Scientist: The target is the addiction module toxin, RelE/StbE family, from the Terrabacteria group: MKVVWNNRFKRAFKKLIKKNHELQNKITTVLILLSEDPFTPSLKSHKLTGNLSELWSCSVSYDCRIIFTFSQDKNSEESLIILVDIGSHDEVY

The starting antibody Fv is: VH: QVQLQQSGAELARPGASVKLSCKASGYTFTDYAISWVKQRTGQGLEWIGENALTMDLIYHNEKFRGKATLTADKSSSTAYVQLSSLTSEDSAVYFCARGVFPGYLDYWGQGTLVTVSA VL: DVLMTQTPLSLPVSLGDQASISCRSSQSLQLAPGINMLEWYLQKPGQSPKLLIYKGSKRASGVPDRFSGSGSGTDFTLKISRVEAEDLGVYYCFQTLHQPRTFGGGTKLEIK

The predicted pose of the binder on its target:
């Protein structure tokens, strides 16, 4: 699946990795797994309560999550993952 | 028709700096990364680092931190590496390569020879 | 840094032979079951490197099916079923799981 970065995700990501260089590697690993299979068990992907525009959450670490949604490329019909936000539980909910 | 066109050979003195360019065409520049790779004459390949343009992030090989500074100009689809405080150890061919996240390098530039001599 | 050890350093062959090149890493390159962050590149004399194999076993676009990658974890193999003249050059393995990303030392495929 193709992974697409929205601007909110980019800003949140940059802020997080400035604070924690080790987290950068963990996030990179999760993004690779998302592109291969978003339902890989270690990701613990689940749909968010209240169905906020078909949003999903996956785990990066104990207190770090990625919020994403599924979409489809209009031209190629390729499945897309849109990265929406990243951070702690309190920051992304 | 992905192409990475690198700048011409550089001849520099020790202690100087040089800035190498890599102009991309045939694809959306910001959807991919640009890695830089060093090869000394008759030697193997060393990964210098990567400008992950989609993330606006630089991945550094710590061996080259302070030596190599990676930048890009999105409006001209051009990536740069600046090599500072040059020594004879910096004499090499420098390649740019397009990175598909998370890192495999599917298209390469032709390389730029840097020669550092007194 | 993850050390990537290639063997042999030089591999003399006759055209049409099968060739096998080994790459061993000092740490596992397995991201998840069936996913290994290892690549193979060929550098022909006077040219830039060219991607052959990614994720341990997937052939890049335009790469002939006589090239195959196998292995997982720390041990990887590139096989060429029938060596052609255009296959001569230096083969490098490359790992992208651990920072910094590191190349193997190279294996020169050359005519006997």
């Amino acid at each position: 699946m193709k992974v697409v970065w929205n601007n909110r995700f980019k800003r949140a990501f940059k802020k997080l990795i400035k604070k924690n260089h080790e987290l950068q590697n963990k996030i990179t690993t999760v993004l690779i797994l998302l592109s291969e299979d978003p339902f890989t068990p270690s990701l613990k992907s689940h749909k968010l309560t209240g169905n906020l525009s078909e949003l999903w959450s996956c785990s990066v670490s104990y207190d770090c999550r990625i919020i994403f949604t599924f979409s489809q490329d209009k031209n190629s019909e390729e499945s897309l993952i849109i990265l929406v936000d990243i951070g702690s539980h309190d920051e992304v909910y | 028709q992905v192409q990475l066109q690198q700048s011409g050979a550089e001849l520099a003195r020790p202690g100087a700096s040089v800035k190498l360019s890599c102009k991309a065409s045939g694809y959306t520049f910001t959807d991919y990364a640009i890695s830089w790779v060093k090869q000394r004459t008759g030697q193997g390949l060393e990964w210098i680092g990567e400008n992950a343009l989609t993330m606006d992030l630089i991945y550094h090989n710590e061996k080259f931190r302070g030596k190599a500074t990676l930048t890009a100009d999105k409006s001209s689809s051009t990536a740069y590496v600046q090599l500072s405080s040059l020594t004879s150890e910096d004499s090499a061919v420098y390649f740019c390569a397009r990175g598909v996240f998370p890192g495999y390098l599917d298209y390469w530039g032709q390389g730029t020879l840097v020669t550092v001599s007194a | 840094d993850v050390l990537m050890t290639q063997t042999p350093l030089s591999l003399p062959v006759s055209l049409g032979d099968q060739a096998s090149i080994s790459c061993r890493s000092s740490q596992s390159l397995q991201l998840a079951p069936g996913i290994n962050m290892l690549e193979w590149y060929l550098q022909k004399p006077g040219q830039s490197p060219k991607l052959l194999i990614y994720k341990g076993s997937k052939r890049a676009s335009g790469v002939p099916d006589r090239f195959s990658g196998s292995g997982s974890g720390t041990d990887f193999t590139l096989k060429i079923s029938r060596v052609e003249a255009e296959d001569l050059g230096v083969y490098y393995c490359f790992q992208t799981l651990h920072q910094p990303r590191t190349f193997g030392g190279g294996t020169k495929l050359e005519i006997k």

Colleague: Every structure and binding outcome here is a computed prediction, not a measurement.

Scientist: Numbering runs sequentially along each chain, with H: for heavy, L: for light and no prefix for the target. H:Pro102 rests on Ile32. What does H:P102A do?

Colleague: Predicted binding is about unchanged, so the starting design stays. Alanine also reaches Ile32, suggesting that this contact doesn't need the ring.

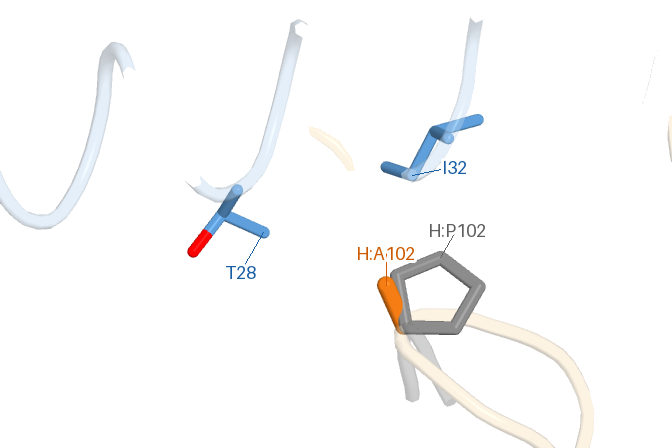
H:P102A beside Thr28 and Ile32, with the old side chain gray, the new one orange and target residues blue. Each close-up shows one of several predicted models, with close polar atoms joined by dashes; a bond that most other predictions lack is treated as absent in the text.

Scientist: L:Leu31 in CDR-L1 lies against a helix at Thr29, Ile32 and Leu33. What about L:L31F?

Colleague: That variant is less likely to bind, by the model. No reliable pose emerges, so it is only a guess that the ring is too bulky.

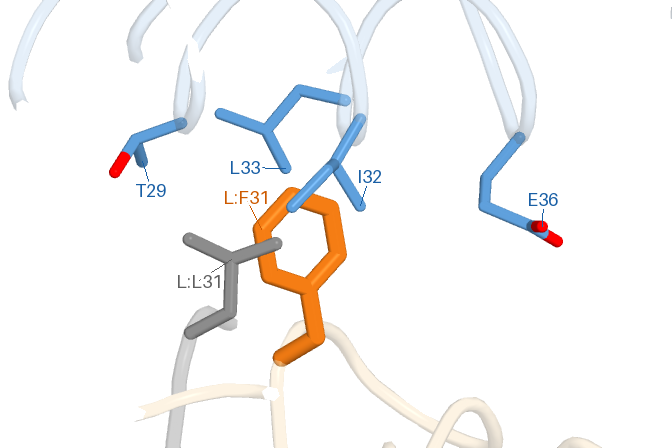
L:L31F with Thr29, Ile32, Leu33 and Glu36.

Scientist: And H:M55L, where the CDR-H2 methionine touches Trp5 and Phe13?

Colleague: It is predicted to strengthen binding and becomes the best design so far. Leucine keeps both contacts and adds Lys14, including a backbone hydrogen bond. The pose shifts, bringing L:Leu31 onto Asn25 and Thr28 but breaking the H:Asp56 salt bridge to Lys14. A branched, less flexible hydrophobe may suit this aromatic patch.

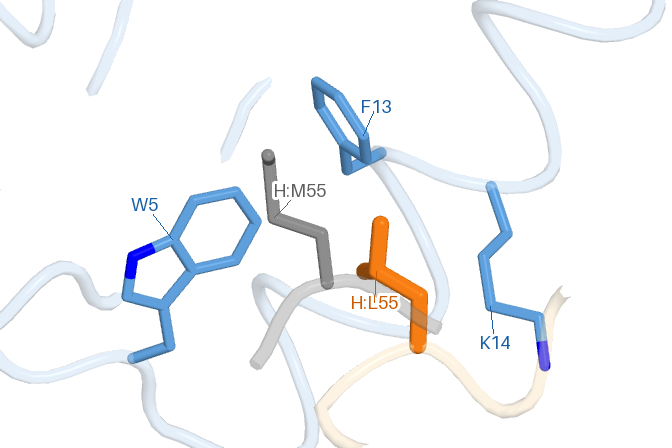
H:M55L with Trp5, Phe13 and Lys14.

Scientist: L:Met37 only grazes Ile32. How does L:M37Q fare?

Colleague: It gives a poorer predicted binder. Glutamine meets Ile32 more fully, while several heavy-chain contacts rearrange. Placing a polar amide against a hydrophobic side chain may be the cost.

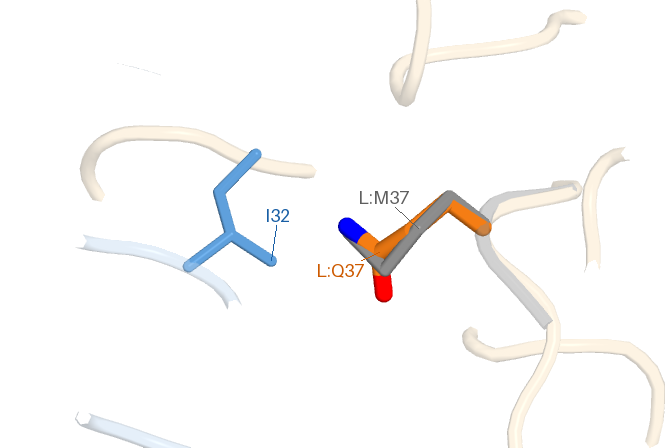
L:M37Q near Ile32, with the old binder laid onto the new pose.

Scientist: What about L:P33N? That proline has no lasting target contact.

Colleague: This variant is more likely to bind, by the model, and the swap is kept. Asparagine reaches Asp37. In a shifted pose, H:Asp56 regains its Lys14 salt bridge and H:Leu57 meets Phe13 and Ile17, while H:Leu55 leaves Lys14. Removing proline's backbone constraint may let the loop settle differently.

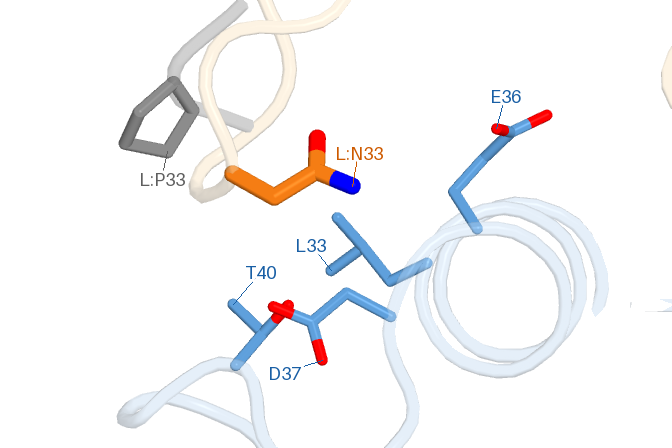
L:P33N near Leu33, Glu36, Asp37 and Thr40, with the old binder laid onto the new pose.

Scientist: Take H:L55A/H:F101H/H:P102L. The leucine touches Trp5 and Phe13, the phenylalanine spans Val3, Trp5, Leu31, Ile32 and Ser35, and the proline meets Ile32.

Colleague: Together they are predicted to weaken binding greatly. Alanine loses Phe13 and histidine only skims Val3 and Ser35, although H:Leu102 adds Leu31. Lost hydrophobic coverage is the likely cause, but no single swap can be blamed.

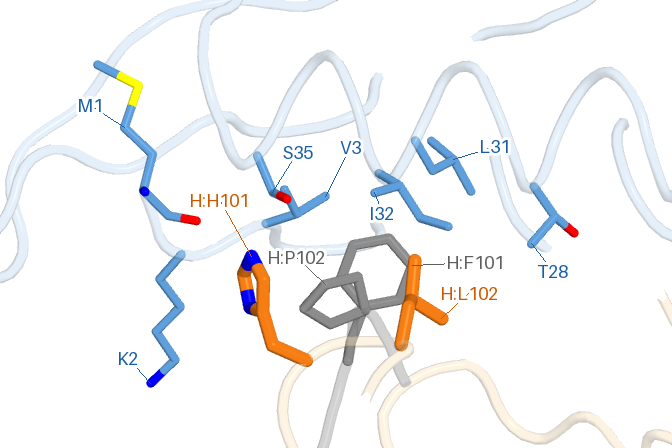
H:F101H/H:P102L with target residues including Val3, Leu31, Ile32 and Ser35.

Scientist: And H:L57Y/L:A32P/L:Q99F? The leucine contacts Phe13, Lys14 and Ile17, the alanine Leu33, and the glutamine Asn25.

Colleague: That is a better predicted binder, and all three carry forward. Tyrosine keeps leucine's partners and hydrogen-bonds to Gln24, proline stays on Leu33, and phenylalanine adds Thr28. H:Leu55 also reaches Phe9. Broader packing may outweigh losses elsewhere, including the Lys14 salt bridge.

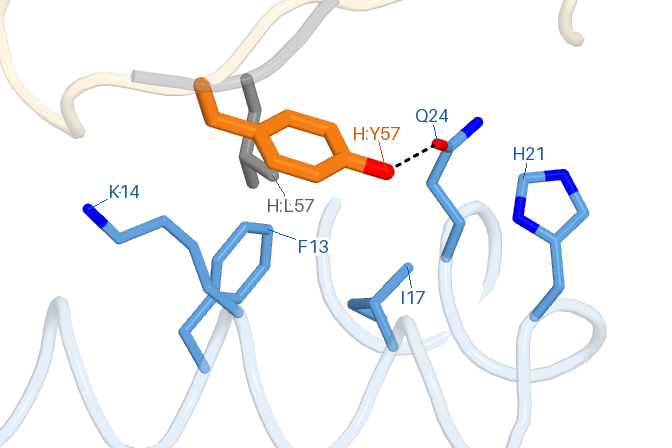
H:L57Y with Phe13, Lys14, Ile17, His21 and Gln24.

Scientist: Consider H:T54P/L:L31I/L:T96S/L:H98I. H:Thr54 touches Trp5 and has a backbone hydrogen bond to Lys10. L:Leu31 covers Thr29, Ile32 and Leu33, L:Thr96 has no stable partner, and L:His98 brushes Asn25.

Colleague: The set is predicted to strengthen binding and becomes the best design so far. These positions keep their contacts, with serine now grazing Ile32. Elsewhere, H:Asp31 forms a salt bridge with Lys2 and L:Phe99 reaches Gln24, which loses its hydrogen bond to H:Tyr57. The loops may sit better, though the contacts single out no swap.

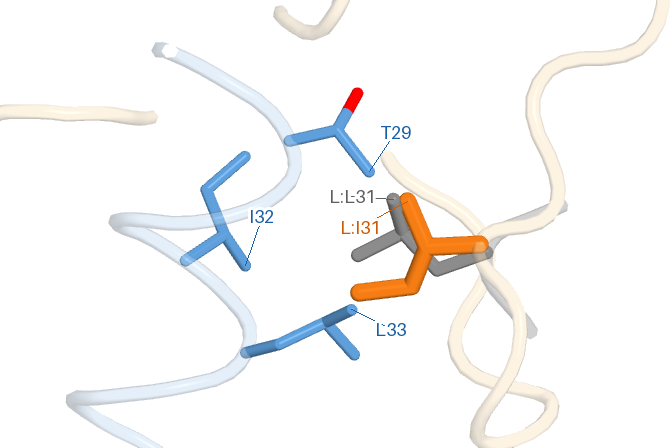
L:L31I with Thr29, Ile32 and Leu33.

Scientist: What of H:D56E/L:I98L/L:R101S? The aspartate has a salt bridge to Lys10 and a backbone hydrogen bond to Lys14. The isoleucine skims Asn25, and the arginine Thr28.

Colleague: The variant is about as likely to bind, by the model, and isn't kept. Glutamate bridges both lysines, leucine rests on Asn25, and serine loses touch. Exposed salt bridges often add little, which may apply here.

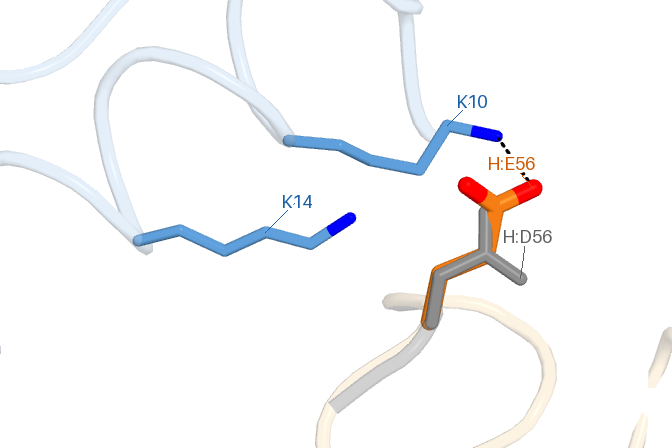
H:D56E with Lys10 and Lys14.

Scientist: L:Leu97 lightly touches Asn25, Thr28, Thr29 and Ile32. What does L:L97N do?

Colleague: Predicted binding stays level, so leucine remains. Asparagine hydrogen-bonds to Thr29, perhaps just repaying the bonds it gives up with water.

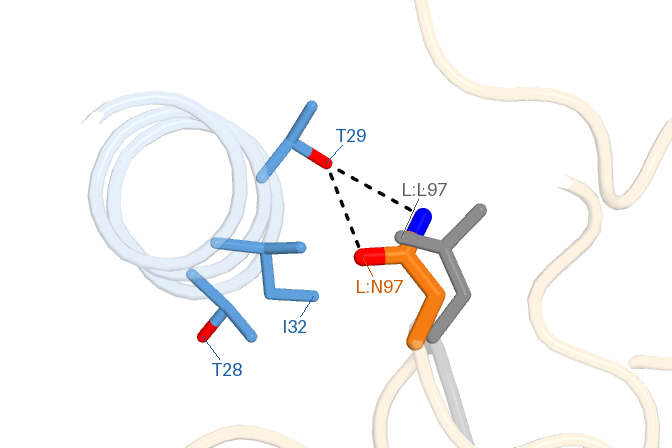
L:L97N with Thr28, Thr29 and Ile32.

Scientist: And H:Y57V/L:I35K/L:L97V? The tyrosine lies on Phe13 and Ile17, the isoleucine on Glu36, and the leucine has those same light contacts.

Colleague: This is a far poorer predicted binder. H:Val57 touches Phe13 and Lys14 but not Ile17, while L:Val97 remains peripheral. Salt bridges form from L:Lys35 to Glu36 and from H:Asp56 to Lys14, but those to Lys2 and Lys10 vanish. Losing tyrosine's reach is a plausible cause, though it isn't isolated.

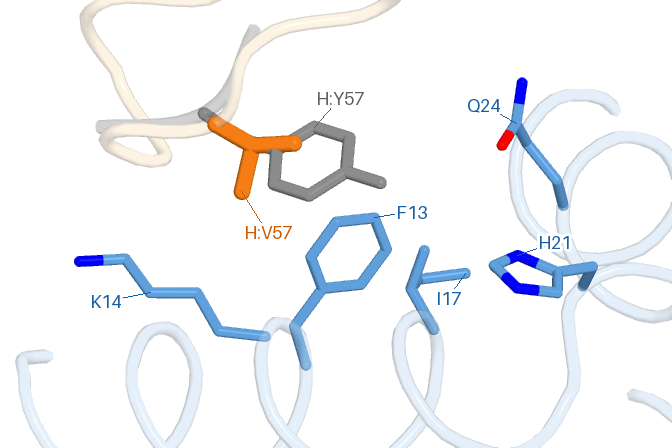
H:Y57V with Phe13, Lys14, Ile17, His21 and Gln24.

Scientist: How about L:I98D, where isoleucine just reaches Asn25?

Colleague: It makes a comparable predicted binder and isn't adopted. Aspartate meets Asn25 more fully, while L:Phe99 leaves Gln24. This position seems exposed enough to tolerate a charge.

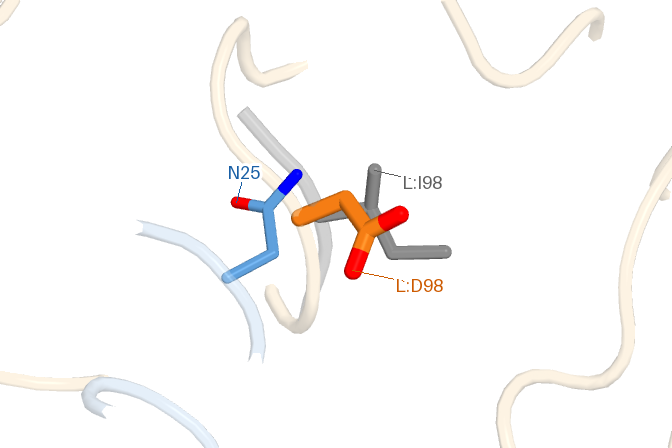
L:I98D beside Asn25.

Scientist: Take H:P54I/L:L97I/L:F99L. The proline contacts Trp5 and Lys10, and the leucine skims the helix around Thr29. The phenylalanine covers Gln24 and Thr28, with a backbone hydrogen bond to Asn25.

Colleague: The variant is less likely to bind, by the model. H:Ile54 keeps proline's contacts and L:Ile97 settles on Thr28 and Thr29, but L:Leu99 lacks Thr28. The Lys2 and Lys10 salt bridges also go. Either the missing aromatic ring or a looser CDR-H2 could be responsible.

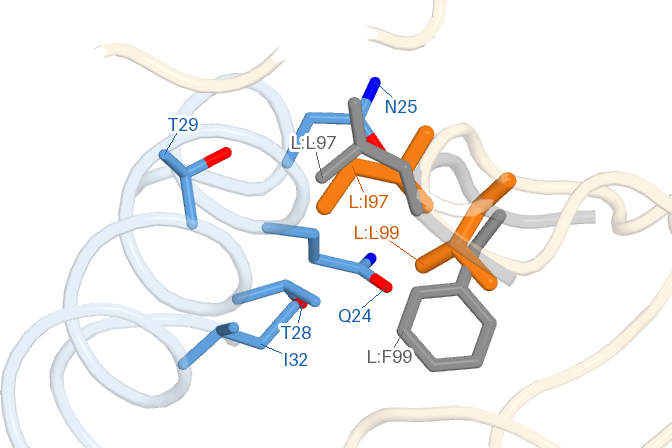
L:L97I/L:F99L with Gln24, Asn25, Thr28, Thr29 and Ile32.

Scientist: And L:L97I alone, replacing that leucine's glancing helix contacts?

Colleague: Predicted binding holds steady, and the best design so far stands. Isoleucine rests on Thr29. That suggests the previous decline involves the other two swaps, or their combination with this one.

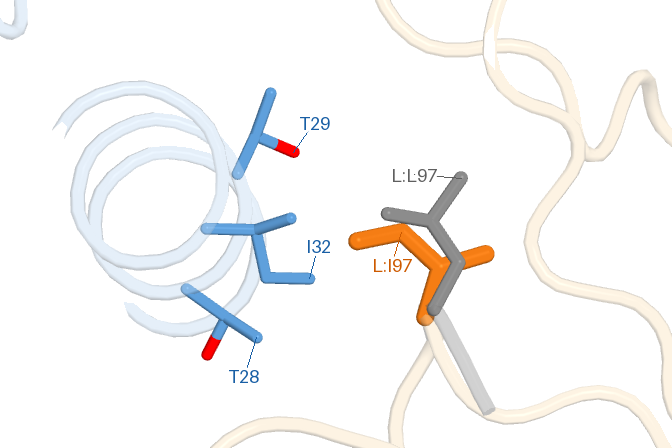
L:L97I with Thr28, Thr29 and Ile32.

Scientist: H:Asp56 pairs with Lys10 and has its backbone bond to Lys14. What happens with H:D56N?

Colleague: By the model, it is about equally likely to bind, and aspartate stays. Asparagine loses both interactions and merely brushes Lys14. Since the glutamate variant is also level, charge here seems to matter little.

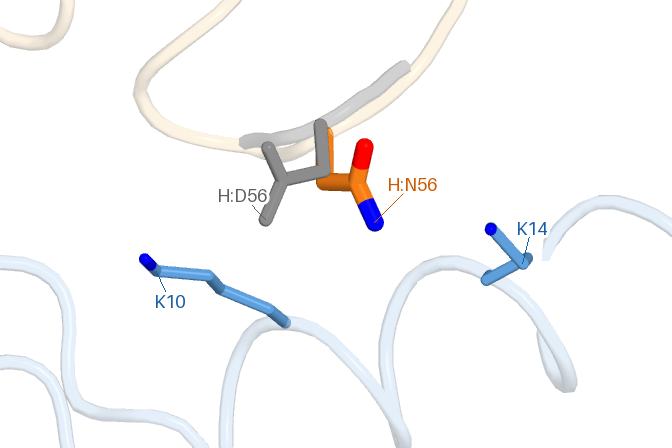
H:D56N with Lys10 and Lys14.

Scientist: What about L:S96G? The serine is only faintly in touch with Ile32.

Colleague: It is a similar predicted binder, so serine remains. Glycine grazes Thr28 instead, and neither contact is likely to contribute much.

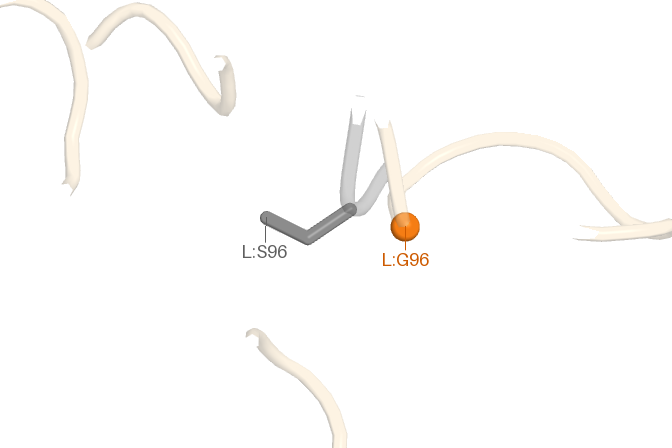
L:S96G, with no target residue close enough to be drawn.

Scientist: Consider H:L55M/L:I98Q/L:F99Q. The leucine lies against Trp5, Phe9 and Phe13, the isoleucine brushes Asn25, and the phenylalanine contacts Gln24, Asn25 and Thr28.

Colleague: These swaps are predicted to weaken binding. Methionine loses Phe9 and L:Gln99 loses Thr28. L:Gln98 hydrogen-bonds to Asn25, but that apparently cannot replace the lost packing.

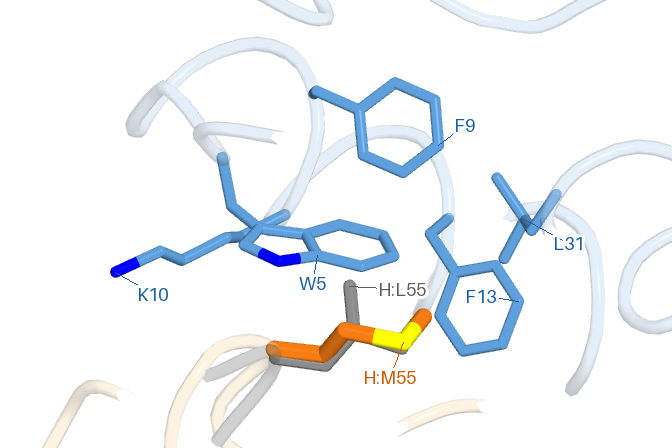
H:L55M with Trp5, Phe9, Lys10, Phe13 and Leu31.

Scientist: And H:L55Y/L:P32H/L:F99D? The leucine and phenylalanine have those same partners, and the proline touches Leu33 and Ser42.

Colleague: The result is a poorer predicted binder. Tyrosine keeps Trp5 and hydrogen-bonds to the Val3 backbone, but leaves Phe9 and Phe13. Histidine trades Ser42 for Thr40, and aspartate retains only the backbone bond to Asn25. H:Pro54 and H:Phe101 also lose Trp5, so disrupted packing is the probable cause, with each swap's share unknown.

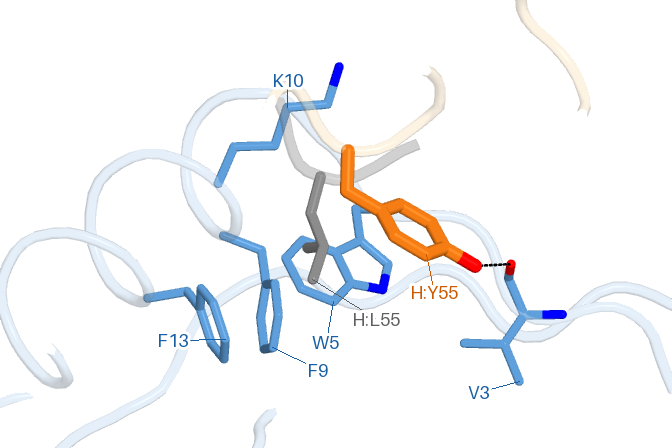
H:L55Y with Val3, Trp5, Phe9, Lys10 and Phe13.

Scientist: Which design is best overall?

Colleague: The one carrying H:T54P/H:M55L/H:L57Y and L:L31I/L:A32P/L:P33N/L:T96S/L:H98I/L:Q99F. It is a far better predicted binder than the start, with a confidently modelled interface. Its sequence is: VH: QVQLQQSGAELARPGASVKLSCKASGYTFTDYAISWVKQRTGQGLEWIGENALPLDYIYHNEKFRGKATLTADKSSSTAYVQLSSLTSEDSAVYFCARGVFPGYLDYWGQGTLVTVSA VL: DVLMTQTPLSLPVSLGDQASISCRSSQSLQIPNGINMLEWYLQKPGQSPKLLIYKGSKRASGVPDRFSGSGSGTDFTLKISRVEAEDLGVYYCFQSLIFPRTFGGGTKLEIK

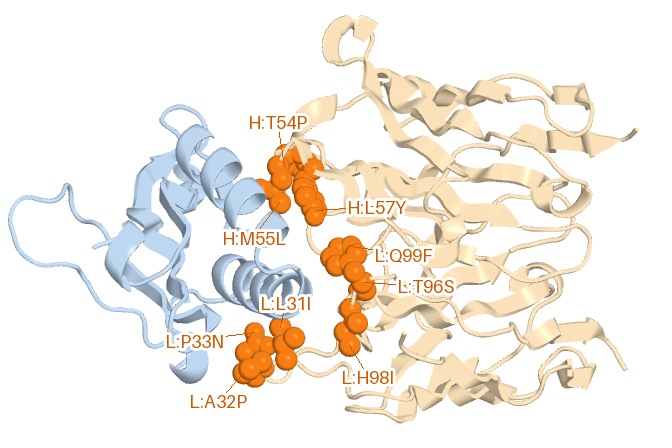
The whole final complex, with the target pale blue, the binder pale orange and side chains that differ from the start as orange spheres.

Scientist: What does this target want from a binder?

Colleague: The predictions favor well-fitted hydrophobic packing on two patches. On Trp5, Phe9, Phe13 and Ile17, they favor leucine at H:55, flanked by H:Pro54 and the aromatic H:Tyr57 and H:Phe101. Along the helix from Gln24 to Glu36, they favor a branched aliphatic residue at L:31, phenylalanine at L:99, proline at L:32, and nonpolar side chains at L:37 and H:102 facing Ile32. Asparagine is preferred to proline at L:33. Among the gains, only H:Leu55 and L:Asn33 are isolated by single swaps.

Salt bridges to Lys2, Lys10 and Glu36 accompany this packing, but extra polar bonds are no dependable route to better predicted binding, and H:56 and L:96 to L:98 tolerate some variety. The predictions argue against phenylalanine at L:31, glutamine at L:37, and combinations that replace H:Leu55 or the aromatics at H:57, H:101 and L:99.